Scientist: The target is 2-oxo-4-hydroxy-4-carboxy-5-ureidoimidazoline decarboxylase from Betaproteobacteria: MNSLSLSQINAASAAEFSRTFGAVYEHSSWIAERAFSMKPAKGFASRAELHAALVATVQSATESQKLTLLNAHPELAGKEAAAGALTAESTAEQASAGLTAMSAADVSQLRELNAQYRQKFGFPFIIAVRNNTQSAIFGAIKSRLTNSQAMEMNNALMQVGEIARLRLLDLVGDEQPSPPQPSP

The starting minibinder is: NELAERYRKKFIKAYIKYAAKNYFEAAALFQRFQMVVVSKNIPDEEKERLFDKFLEELEKLVQ

Colleague: All structures and binding outcomes here are computed predictions, not measurements.

Scientist: In the binder's first helix, Ile16 rests against target Ala48, Glu49 and Ala52. What does I16K do?

Colleague: It gives a predicted loss, with no reliable pose. Despite the nearby glutamate, a charged lysine probably suits the alanine surface poorly.

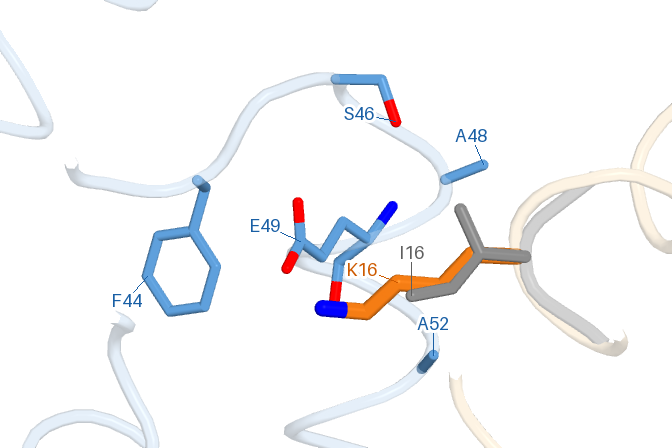
I16K is overlaid on the earlier pose near target Ala48, Glu49 and Ala52, with the old side chain gray, the new orange and target residues blue. These views use one predicted model apiece and draw its polar contacts as dashes; the description keeps to bonds found in a majority of the models.

Scientist: Tyr23, in the binder's second helix, contacts target His51, Gly161 and Glu162 and hydrogen-bonds to the backbone of Met158 and Glu162. What about Y23L?

Colleague: That variant is less likely to bind, by the model, and its placement is uncertain. Leucine lacks both the ring and the hydroxyl, and either could matter.

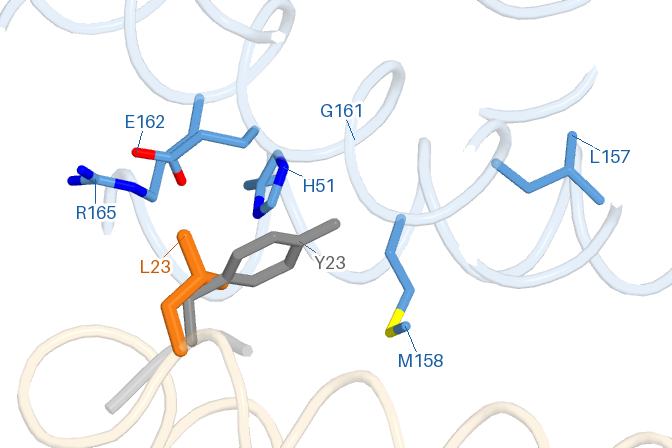
Y23L is overlaid on the earlier pose near target His51, Met158 and Glu162.

Scientist: And Y23K, replacing the same tyrosine?

Colleague: Also a predicted loss, without a dependable pose. Lysine can donate hydrogen bonds, but its flexible chain seems a poor substitute for a flat ring.

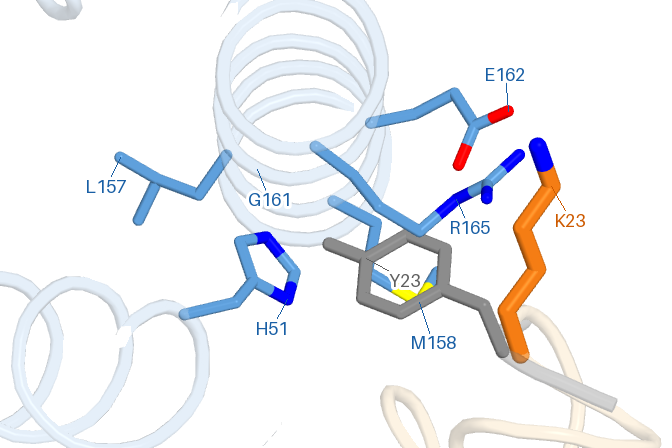
Y23K is overlaid on the earlier pose near target His51, Gly161 and Glu162.

Scientist: Back at binder Ile16, against the target's alanines, how does I16M fare?

Colleague: By the model, it is less likely to bind, and no clear pose emerges. Methionine is hydrophobic too, so isoleucine's compact, branched shape may count.

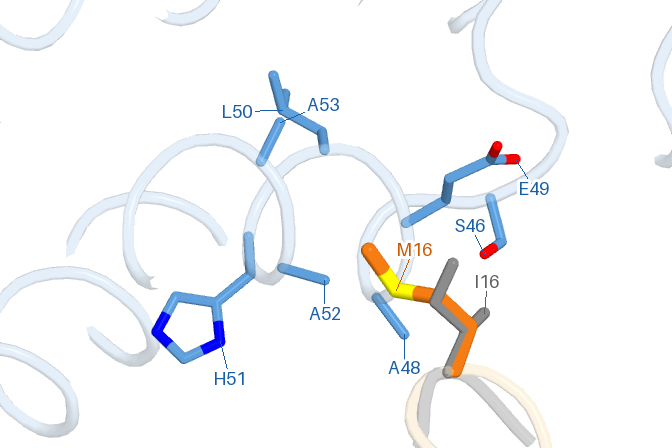
I16M is overlaid on the earlier pose near target Ala48, Glu49 and Ala52.

Scientist: Phe24, in the binder's second helix, lies against target Met158, Gln159 and Glu162. What does F24Y give?

Colleague: A predicted gain, so this becomes the working design. Tyr24 keeps only the Met158 contact. Elsewhere, binder Tyr15 reaches target Val55 and binder Ile16 reaches target Ala53, while binder Gln31 loses Met158. The benefit may come from a small shift in how the helices sit.

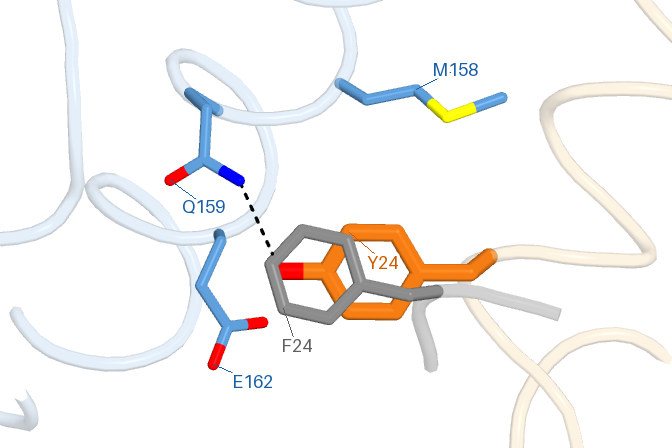
F24Y is shown with target Met158, Gln159 and Glu162.

Scientist: With that tyrosine on target Met158, what happens with Y24S?

Colleague: The predicted loss is large, and the binder cannot be placed reliably. Serine keeps a hydroxyl but is probably too short to cover the methionine as either ring does.

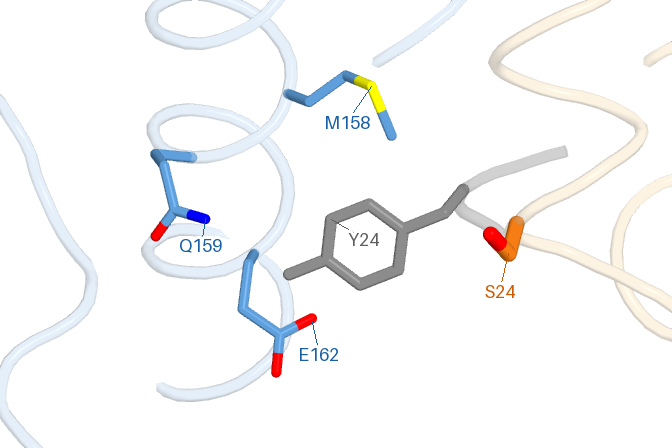
Y24S is shown with target Met158, Gln159 and Glu162.

Scientist: Further along that helix, binder Phe30 meets target Ala56 and Gln59. What about F30Y?

Colleague: It is far less likely to bind, by the model, and has no trustworthy pose. The added hydroxyl may lack room or a hydrogen-bond partner.

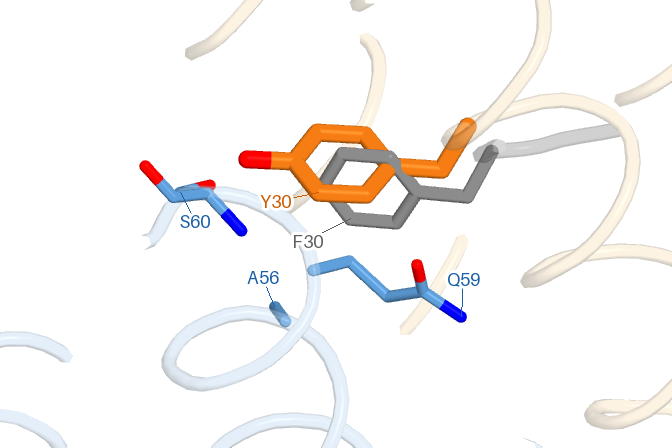
F30Y is overlaid on the earlier pose near target Ala56, Gln59 and Ser60.

Scientist: Binder Tyr23 now touches target His51, Val55, Met158, Gly161 and Glu162, and hydrogen-bonds to the Met158 backbone. How does Y23I compare?

Colleague: It brings a large predicted loss and leaves the pose unresolved. Isoleucine's side chain cannot make that bond and probably cannot span the same surface.

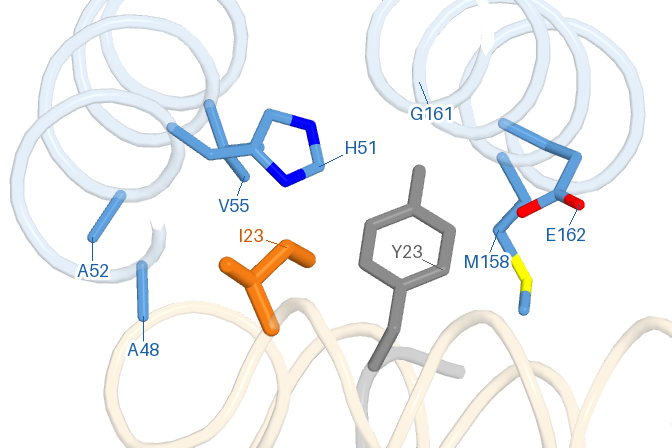
Y23I is shown with target His51, Val55, Met158 and Glu162.

Scientist: In the working design, Ile16 sits among target Met38, Glu49, Ala52 and Ala53. What does I16L do?

Colleague: The result is a predicted loss. Leucine loses Met38 while keeping the other contacts, which suggests that where the side chain branches affects the fit.

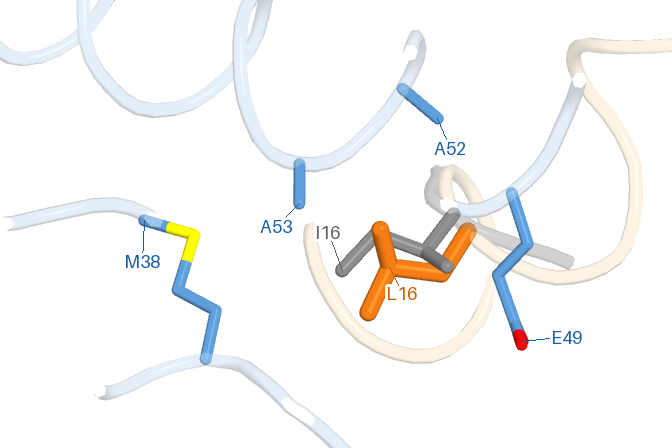
I16L is shown with target Met38, Glu49, Ala52 and Ala53.

Scientist: Its binder neighbor Tyr15 covers target Ala52 and Val55. And Y15I?

Colleague: The model makes that variant much less likely to bind, with no settled pose. A broad ring may cover these small side chains in a way isoleucine cannot.

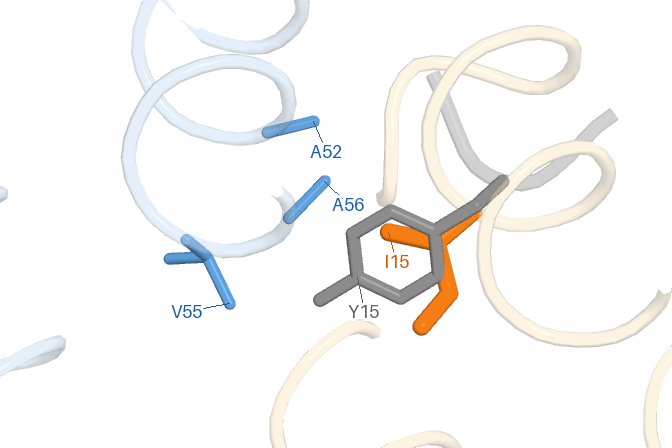
Y15I is shown with target Ala52, Val55 and Ala56.

Scientist: Arg8, earlier in the binder's first helix, only grazes target Ser60. What comes of R8Q?

Colleague: A predicted gain, and the mutation joins F24Y in the working design. Gln8 still just brushes Ser60, but binder Gln34 now rests against that serine. A shorter, neutral side chain may let this edge settle, though its own contacts do not explain the result.

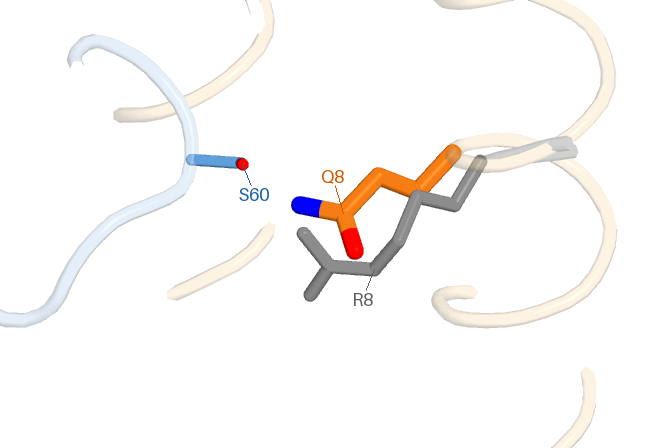
R8Q is shown with target Ser60.

Scientist: On the same helix, binder Lys17 makes glancing contact with target Glu49. What about K17E?

Colleague: There the predicted loss is large. The contact stays marginal, so packing offers no explanation. Charge plausibly does, since the mutation replaces an attraction to Glu49 with a repulsion, and neither requires close contact.

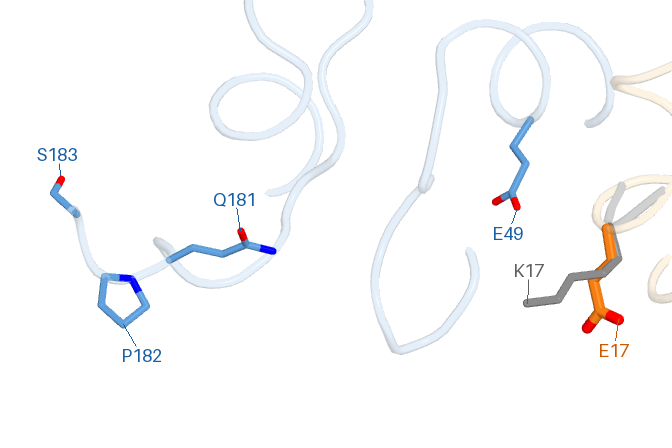
K17E is shown with target Glu49, Gln181, Pro182 and Ser183.

Scientist: Binder Phe30 still lies on target Ala56 and Gln59. How does F30Y fare with R8Q present?

Colleague: Again it is far less likely to bind, by the model, and its pose is uncertain. The hydroxyl seems unwelcome in both backgrounds, although the same substitution is favored at position 24.

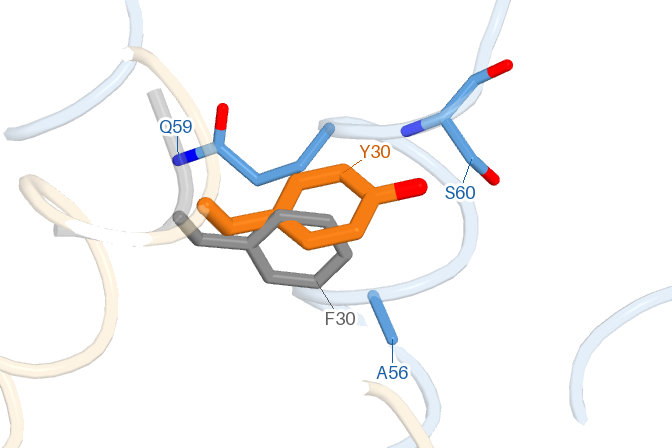
F30Y is overlaid on the earlier pose beside target Ala56, Gln59 and Ser60.

Scientist: Ala27, in the binder's second helix, touches target Met158. What does A27V do?

Colleague: This variant is more likely to bind, by the model, and becomes the working design. Val27 contacts target Gln59 as well as Met158. Binder Tyr23 regains its hydrogen bond to the target's Glu162 backbone, and binder Gln31 returns to Met158. Valine's extra methyl groups probably fill spare space and steady its neighbors.

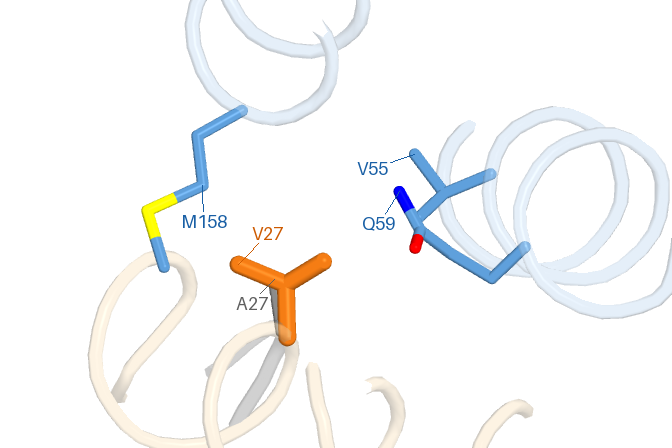
A27V is shown with target Val55, Gln59 and Met158.

Scientist: Binder Tyr23 now lies against target His51, Val55, Gly161 and Glu162, bonding to the backbone of Met158 and Glu162. What about Y23H?

Colleague: It gives a large predicted loss. His23 merely skims His51 and Val55, and the backbone bonds disappear. Binder Tyr15 picks up target Ala56, while binder Gln31 loses Met158. Histidine is aromatic and polar, but apparently lacks tyrosine's reach.

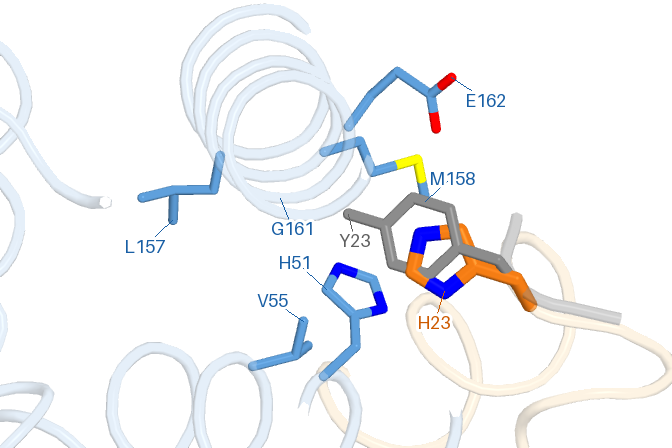
Y23H is shown with target His51, Val55, Met158 and Glu162.

Scientist: Which design ranks highest overall?

Colleague: R8Q/F24Y/A27V, a large predicted gain over the start, with a confidently modelled interface: NELAERYQKKFIKAYIKYAAKNYYEAVALFQRFQMVVVSKNIPDEEKERLFDKFLEELEKLVQ

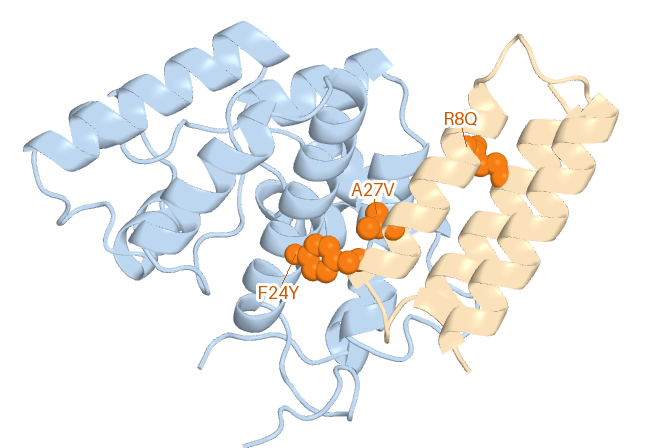
The final complex shows the target in pale blue and the binder in pale orange, with the side chains changed by R8Q/F24Y/A27V as orange spheres.

Scientist: So what does this target want from a binder?

Colleague: The predictions favor closely fitted nonpolar side chains against the target's helices, supported by hydrogen bonds to its backbone. On the binder's first helix, that means Ile12 against target Met38 and Ala56, the Tyr15 ring over Ala52 and Val55, and branched Ile16 between Met38 and the alanines. At the edges, they prefer glutamine to arginine at position 8, and lysine to glutamate at 17.

On the binder's second helix, they favor Tyr23 reaching the target backbone, Tyr24 and Val27 on target Met158, and Phe30 on target Ala56 and Gln59. Binder Gln31 hydrogen-bonds to target Gln59 and the Asn154 backbone, and binder Gln34 meets target Gln59 and Ser60, though no variant tests these glutamines or Ile12.

The predictions argue against replacing the binder's Tyr23 or Ile16, even with similar residues, removing the rings at 15 or 24, adding a hydroxyl at 30, or placing a negative charge at 17, beside target Glu49.